Q: What surface of the target does this minibinder cover?

A: A mostly helical face of a helix-turn-helix domain-containing protein from Vibrio. All structures and outcomes here are computed by comparing predicted interfaces, not measured.

Q: The target sequence is: MQDVRTKAAQIQSATYRKQRASRLEQARITKGLSLQELADLIGMDRKTLSKVEQGESNVKAKDLELIALFTEQDIQWLMFGDVHKLRESAIKDDYHE

The starting binder is: SKKEKRRLLARAAEYVGIYAYEVFEDNDFDESDLRLVIDGIRKQVEGLGDKEVMYYLEKIAEAKTIEELQKYVDKFLEVIEKQ

Predicted complex (target, then binder):
Amino acid sequence: MQDVRTKAAQIQSATYRKQRASRLEQARITKGLSLQELADLIGMDRKTLSKVEQGESNVKAKDLELIALFTEQDIQWLMFGDVHKLRESAIKDDYHE
Amino acid sequence: SKKEKRRLLARAAEYVGIYAYEVFEDNDFDESDLRLVIDGIRKQVEGLGDKEVMYYLEKIAEAKTIEELQKYVDKFLEVIEKQ
């Protein structure tokens, strides 16, 4: 098995899952959707969506696509957070290498 | 800037490593899911113009087995460490 999944990666994975879950919950609430309403829209069991939003279960990228669609959020922001702003700054400073 | 390039690449390496770890722990290798996740990471770094980084991200996205995924994630991380 791959050494890259050391203890540090295990700890970081849990942190990233919780941070992603928080963004998912905030996106739903900001759109004004209940857990049941979003679950129905994306074809997911309400209990499963609750676990995803609490960081207790992973979420597949296909489900993230649906969540992004119905919450009107950028899927890259849901998945990774604010990395997008760093990319734009790097492009401006180091254009066309 | 070069400092900003290093930060962005370090973040990409972190996400790739975490995703790979989750695939191994869940024993849930899925080619379509991998492609979608890696394409999102690619979009975050494609503007840097680093052809070697982009090459290994594509090799990761094309992986057909967990063994191929591990191989190309390791090579990708080596490329980032050289920066």
């Amino acid at each position: 098995m791959q050494d890259v999944r050391t203890k540090a990666a295990q700890i970081q994975s849990a942190t990233y899952r919780k941070q992603r879950a928080s963004r998912l919950e905030q996106a739903r609430i900001t759109k004004g959707l209940s857990l049941q309403e979003l679950a129905d829209l994306i074809g997911m069991d309400r209990k499963t969506l609750s676990k995803v939003e609490q960081g207790e279960s992973n979420v597949k990228a296909k489900d993230l696509e649906l969540i992004a669609l119905f919450t009107e959020q950028d899927i890259q922001w849901l998945m990774f957070g604010d990395v997008h702003k760093l990319r734009e700054s790097a492009i401006k400073d180091d254009y066309h290498e | 800037s070069k400092k900003e390039k290093r930060r962005l690449l370090a973040r990409a390496a972190e996400y790739v490593g975490i995703y790979a770890y989750e695939v191994f722990e869940d024993n849930d290798f899925d080619e379509s899911d991998l492609r979608l996740v890696i394409d999102g990471i690619r979009k975050q770094v494609e503007g840097l113009g680093d052809k070697e980084v982009m090459y290994y991200l594509e090799k990761i996205a094309e992986a057909k087995t967990i063994e191929e995924l591990q191989k190309y994630v390791d090579k990708f991380l080596e490329v980032i460490e050289k920066q």

I'll call the best design so far the template. I'm tempted to skip Glu4 to Asp, in the binder's first helix. Would I miss a better binder?

A: The starting design has no reliable pose, so Glu4's contacts are unknown. Yes, keep it: predicted binding is far better, making this the template. Asp4 rests against target Leu86, Ser89 and Ala90 and hydrogen-bonds to Ser89. The shorter side chain may hold its carboxylate where it can anchor the helix.

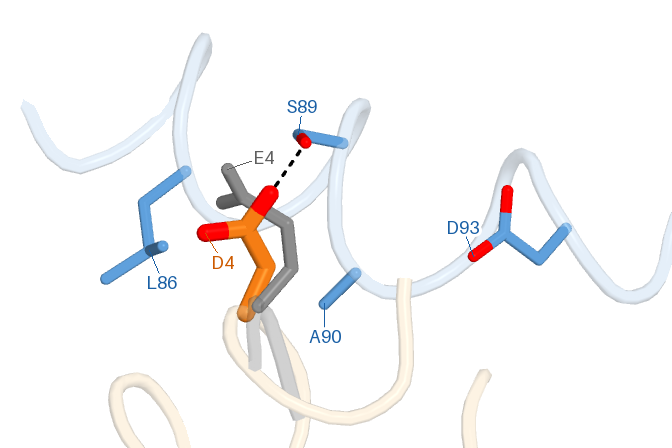
Binder Glu4 to Asp, with the old side chain gray, the new one orange, and target Leu86, Ser89 and Ala90 blue. Dashes in these pictures mark polar contacts in a single prediction; some don't hold up in repeat predictions, and the text doesn't count them.

Q: Leu36, in the binder's second helix, touches target Ala61 and Glu65. Can I order Leu36 to Tyr without losing binding?

A: No, binding is predicted to drop. Tyr36 meets target Ala61, Ile75 and Met79, but contacts elsewhere with target Phe80, Ser89 and Ala90 disappear. The bulky ring may tilt the binder.

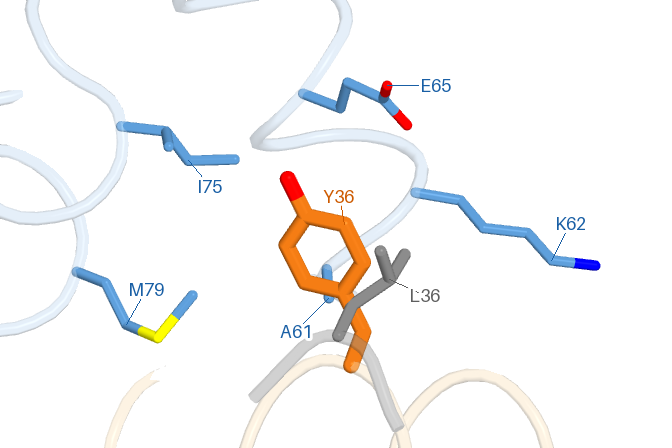
Binder Leu36 to Tyr, with target Ala61, Glu65, Ile75 and Met79.

Q: Binder Ile18 lies against target Gln12, Ser13 and Tyr16. How should Ile18 to Gln rank?

A: Below the template in predicted binding. Gln18 keeps those neighbours and hydrogen-bonds to Gln12's backbone, but binder Glu22 loses its packing against target Ser13. This patch probably prefers a nonpolar side chain.

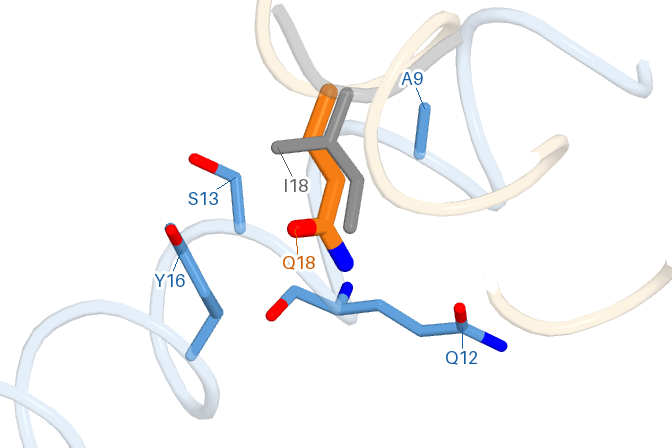
Binder Ile18 to Gln, with target Gln12, Ser13 and Tyr16.

Q: Binder Arg7 touches target Leu86, Tyr15 meets target Tyr16 and Phe80, and Leu36 meets target Ala61 and Glu65. What do Arg7 to Asn, Tyr15 to Met and Leu36 to Glu together do to affinity?

A: They sharply lower predicted affinity, leaving no dependable pose. Removing Tyr15's hydrogen bond to the target Phe80 backbone could matter, as could placing an acid near target Glu65, but the effects can't be separated.

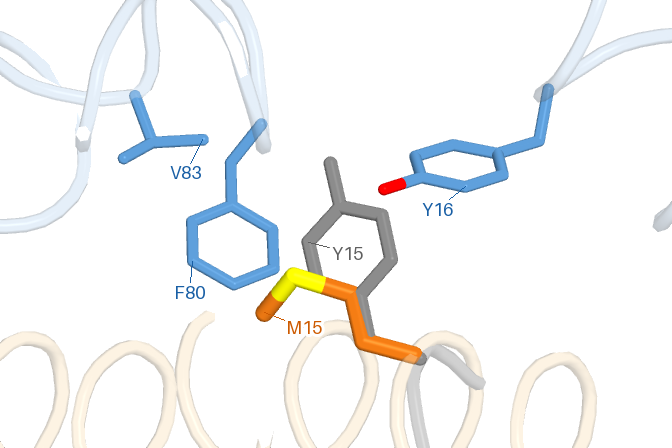
Binder Tyr15 to Met, laid onto the template's pose, with target Tyr16, Phe80 and Val83.

Q: Binder Leu8 contacts target Leu86, Arg87 and Ala90, and Tyr21 covers target Ala9, Gln10 and Ser13. Binder Glu22 hydrogen-bonds to target Ser13 and Asn58 and forms a salt bridge with Arg17. Do Leu8 to Met, Tyr21 to Phe and Glu22 to Met make a better or worse binder?

A: A far worse one, as modelled, with no settled pose. Methionine cannot replace Glu22's polar bonds, though either other substitution may share the blame.

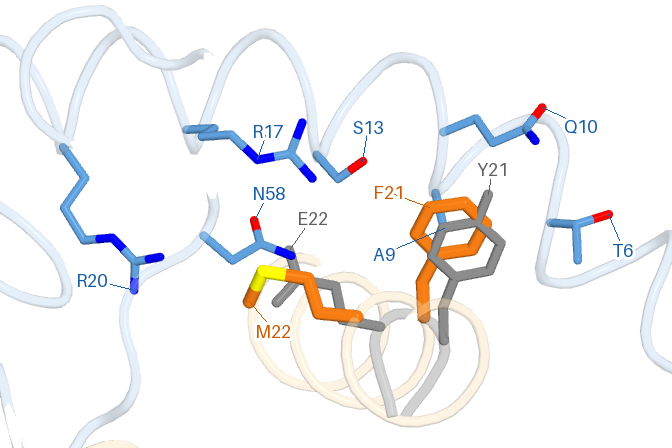
Binder Tyr21 to Phe and Glu22 to Met, with target Ala9, Gln10, Ser13, Arg17 and Asn58.

Q: Binder Lys2 has no lasting contact, Arg11 grazes target Val83, and Ile18 meets target Gln12, Ser13 and Tyr16. Would dropping the mutant with Lys2 to Glu, Arg11 to Phe and Ile18 to Val mean missing anything?

A: Yes, its predicted binding is far better, and it becomes the template. Phe11 lies against target Phe80 and Val83, Val18 keeps isoleucine's neighbours, and Glu2 stays off the interface. Binder Glu14 gains a hydrogen bond to target Tyr16, while binder Tyr15 trades its Phe80 backbone bond for one to target Arg20. An aromatic ring plausibly suits the hydrophobic patch, but this mutant alone can't assign credit.

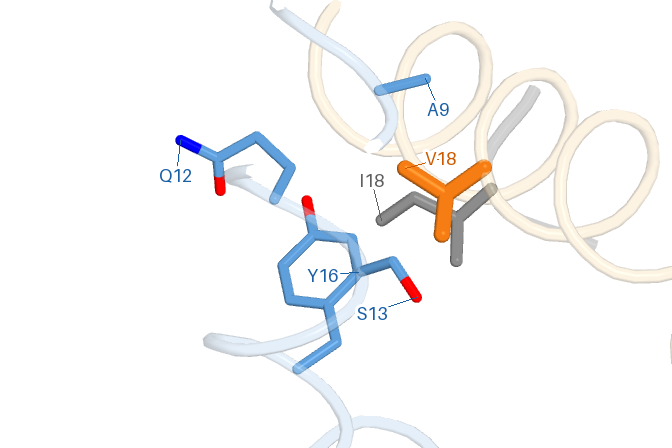
Binder Ile18 to Val, with target Gln12, Ser13 and Tyr16.

Q: Binder Leu36 still touches target Ala61 and Glu65. Is Leu36 to Gly safe to order?

A: Yes, binding is expected to hold steady, and the template stays. Gly36 only brushes target Ala61 and Met79, while binder Lys43 picks up target Gln76. Leucine's packing here seems dispensable.

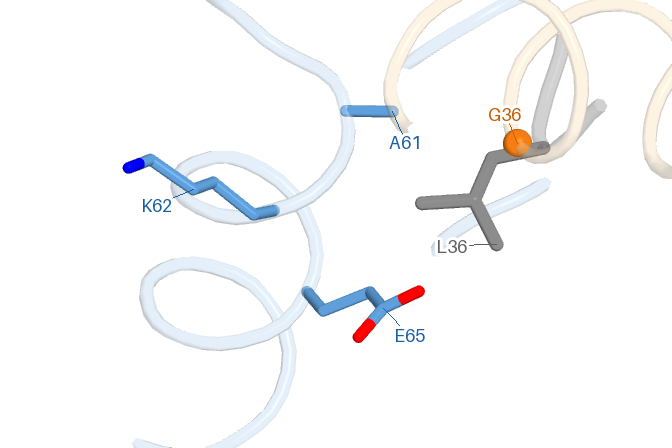
Binder Leu36 to Gly, with target Ala61, Lys62 and Glu65.

Q: Binder Asp33 touches target Lys60 and hydrogen-bonds to Ala61's backbone. Binder Gly40 skims target Gln76 and Phe80, and the binder's loop residue Gly49 has no stable partner. Where does Asp33 to Phe with Gly40 to Asp and Gly49 to Gln rank?

A: Far below the template in the predictions. Phe33 contacts target Ala61, Leu64, Ile75 and Met79, Asp40 meets target Gln76, and Gln49 stays free. The binder shifts, and its Asp4 loses the bond to target Ser89. Replacing a polar anchor with a ring may drive this, though that substitution isn't isolated.

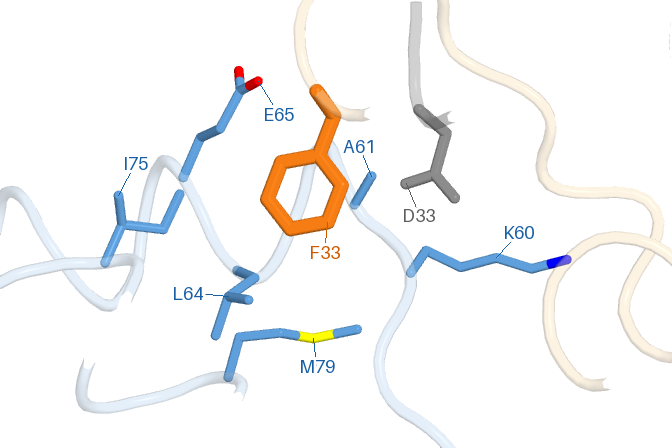
Binder Asp33 to Phe, with target Lys60, Ala61, Leu64, Ile75 and Met79.

Q: Binder Val37 lightly contacts target Ala61, Met79 and Phe80. What does Val37 to Leu do to affinity?

A: It greatly lowers predicted affinity. Leu37 presses on target Phe80, and binder Asp33 swaps packing for a salt bridge with target Lys60, but binder Tyr15 loses its bond to target Arg20. The longer side chain probably crowds a tight spot.

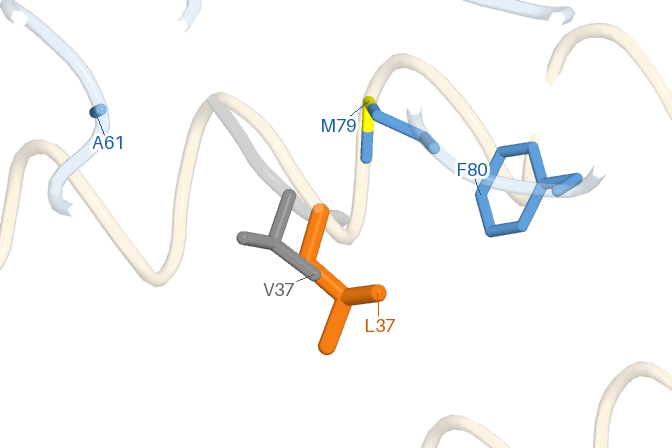
Binder Val37 to Leu, with target Ala61, Met79 and Phe80.

Q: Binder Ile41 rests on target Phe80. Does Ile41 to Leu make a better or worse binder?

A: Neither; predicted binding is comparable, so Ile41 stays. Leu41 keeps that contact, and binder Glu14 adds a hydrogen bond to target Gln12. Either hydrophobic shape apparently fits.

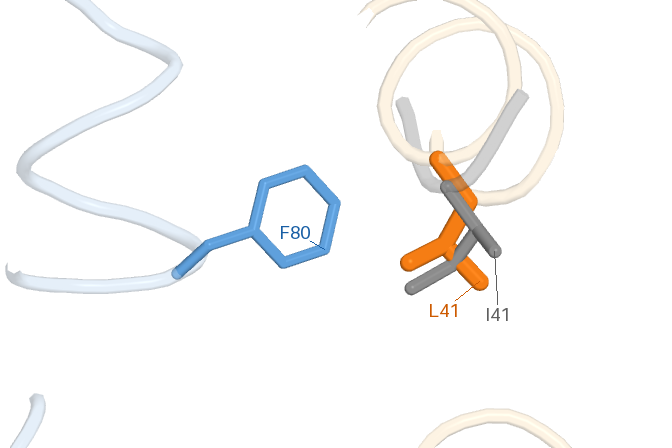
Binder Ile41 to Leu, with target Phe80.

Q: Binder Glu22 lies against target Ser13 and hydrogen-bonds to it and Asn58. Would skipping Glu22 to Asp cost me a better binder?

A: No, modelled binding is about the same, and Glu22 remains. Asp22 loses the packing but keeps the hydrogen bonds, which probably matter more than length.

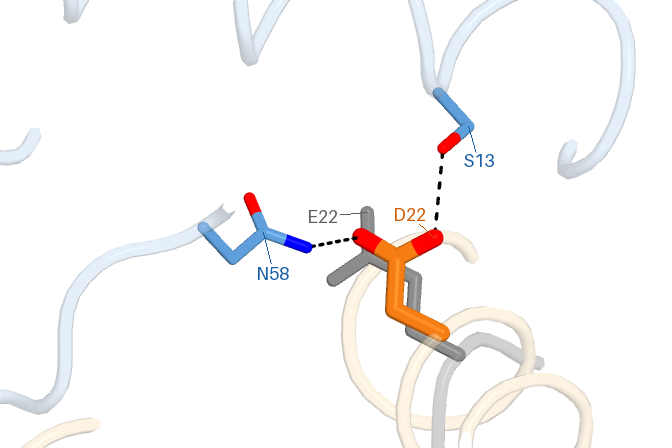
Binder Glu22 to Asp, with target Ser13 and Asn58.

Q: Binder Glu14 and Val18 both touch target Gln12 and Tyr16, Val18 also meets Ser13, and binder Asp33 holds target Lys60 and Ala61. Can I safely combine Glu14 to Asp, Val18 to Ile and Asp33 to Phe?

A: No, predicted binding falls steeply. Asp14 keeps Tyr16 but loses Gln12, Ile18 retains valine's contacts, and Phe33 touches Ala61 without a hydrogen bond. Binder Ser1 and Asp4 also lose contacts with target Ser89. Both Phe33 mutants fare badly, which casts suspicion on it without proving it responsible.

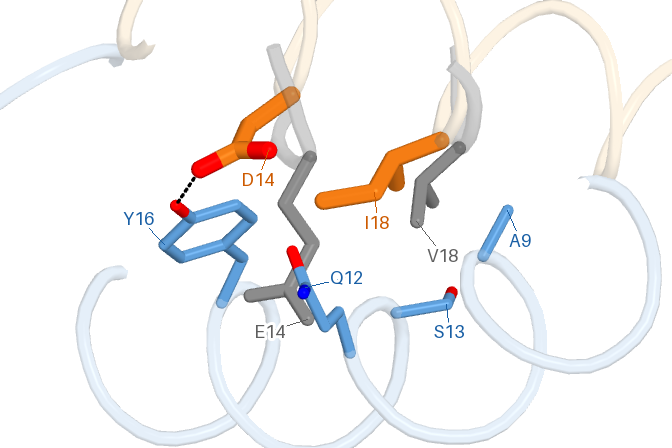
Binder Val18 to Ile and Glu14 to Asp, with target Gln12, Ser13 and Tyr16.

Q: Leu48, in a binder loop, touches target Ala90. How does Leu48 to Phe rank?

A: Level with the template in predicted binding, so it isn't adopted. Phe48 spreads over target Arg87, Ala90 and Ile91, and the backbones of binder Gln44 and Glu46 bond to Arg87. Losing Gln44's side-chain bond to Arg87 and binder Ser1's backbone bond to target Ser89 may offset that.

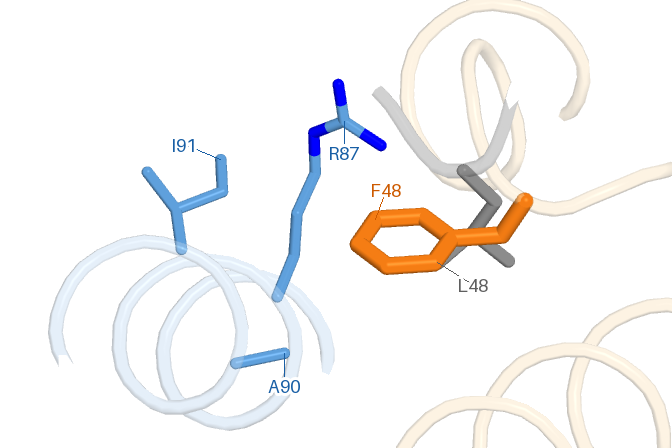
Binder Leu48 to Phe, with target Arg87, Ala90 and Ile91.

Q: Binder Asp4 hydrogen-bonds to target Ser89, Asp33 to target Ala61, and Gln44 to target Gln76 and Arg87. What do Asp4 to Thr, Asp33 to Asn and Gln44 to Pro do to affinity?

A: They lower computed affinity drastically, and no clear pose emerges. Proline may disrupt the second helix, and losing the acids may loosen other anchors, but no single cause is established.

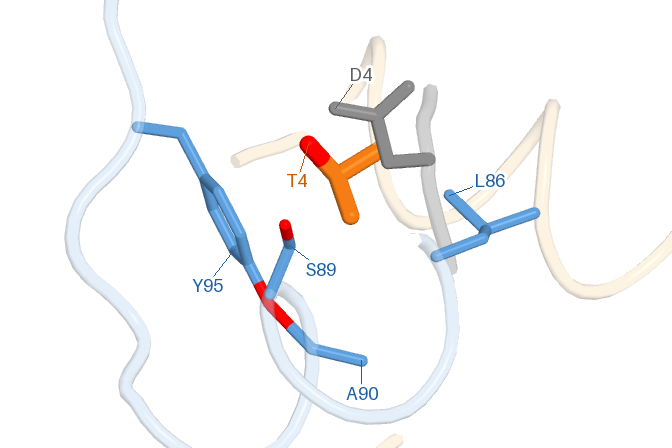
Binder Asp4 to Thr, with target Leu86, Ser89 and Ala90.

Q: Binder Phe11 sits against target Phe80 and Val83. Does reverting Phe11 to Arg give a better or worse binder?

A: A worse one, by prediction. Arg11 touches only Val83, and binder Gln44 loses its bond to target Arg87. This isolates a contribution from Phe11, probably through ring packing against Phe80.

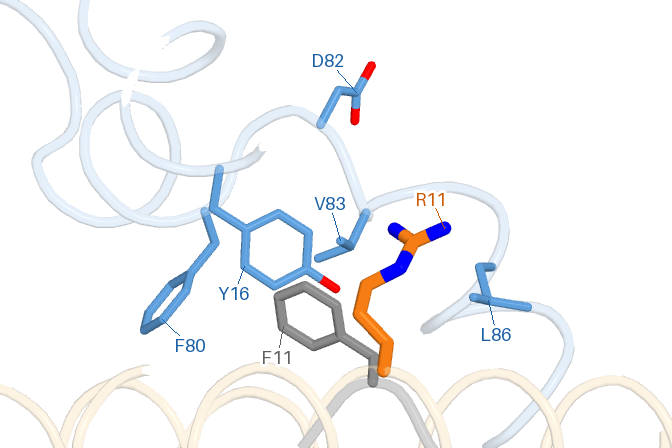
Binder Phe11 to Arg, with target Phe80 and Val83.

Q: Binder Leu48 still contacts target Ala90. Would I miss anything by dropping Leu48 to Val?

A: Yes, keep it; predicted binding improves, and it becomes the template. Val48 just grazes target Ala90 and Ile91, and backbone bonds from binder Gln44 and Glu46 to target Arg87 replace Gln44's side-chain bond there. Phe48 makes the same exchange without a gain, so these contacts don't fully explain the result.

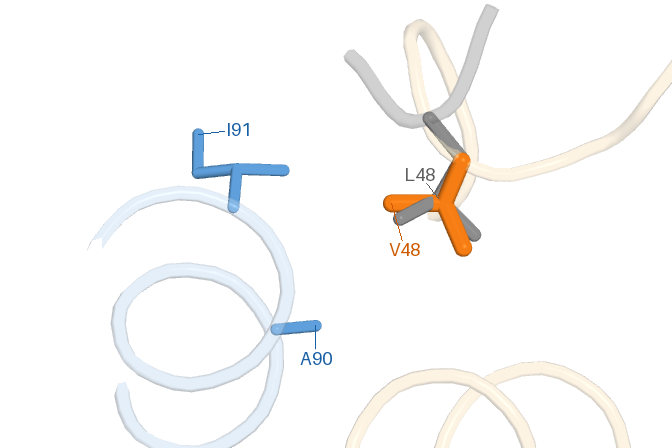
Binder Leu48 to Val, with target Ala90 and Ile91.

Q: Which design is best overall?

A: The one carrying Lys2 to Glu, Glu4 to Asp, Arg11 to Phe, Ile18 to Val and Leu48 to Val. It has a confidently modelled interface and far better predicted binding than the start. Its sequence is: SEKDKRRLLAFAAEYVGVYAYEVFEDNDFDESDLRLVIDGIRKQVEGVGDKEVMYYLEKIAEAKTIEELQKYVDKFLEVIEKQ

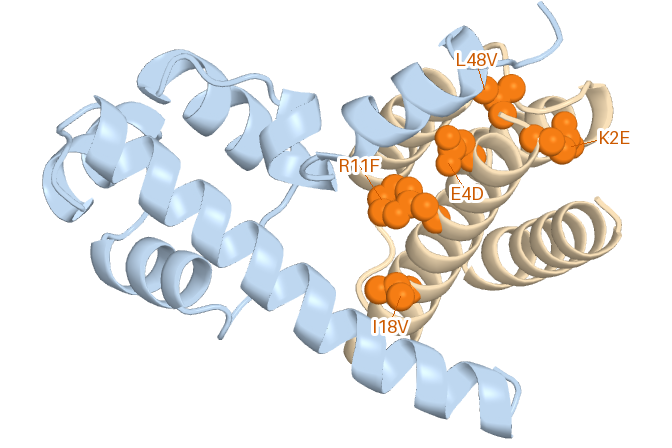
The final complex, with the target pale blue, the binder pale orange, and side chains changed from the start as orange spheres.

Q: What does this target want from a binder?

A: Along the binder's first helix, the predictions favor a short acid at position 4 for target Ser89, an aromatic ring at 11 for target Phe80 and Val83, and a nonpolar residue at 18 beside target Tyr16. Either acid serves at 22, facing target Ser13 and Asn58. Further along the binder, they favor valine at 37 and 48 and accept isoleucine or leucine at 41.

They also support keeping the hydrogen bonds of binder Tyr15, Asp33 and Gln44, though that evidence comes from combined substitutions. They disfavor arginine at binder position 11, glutamine at 18, and extra bulk at 36 or 37, where new local contacts come with losses elsewhere.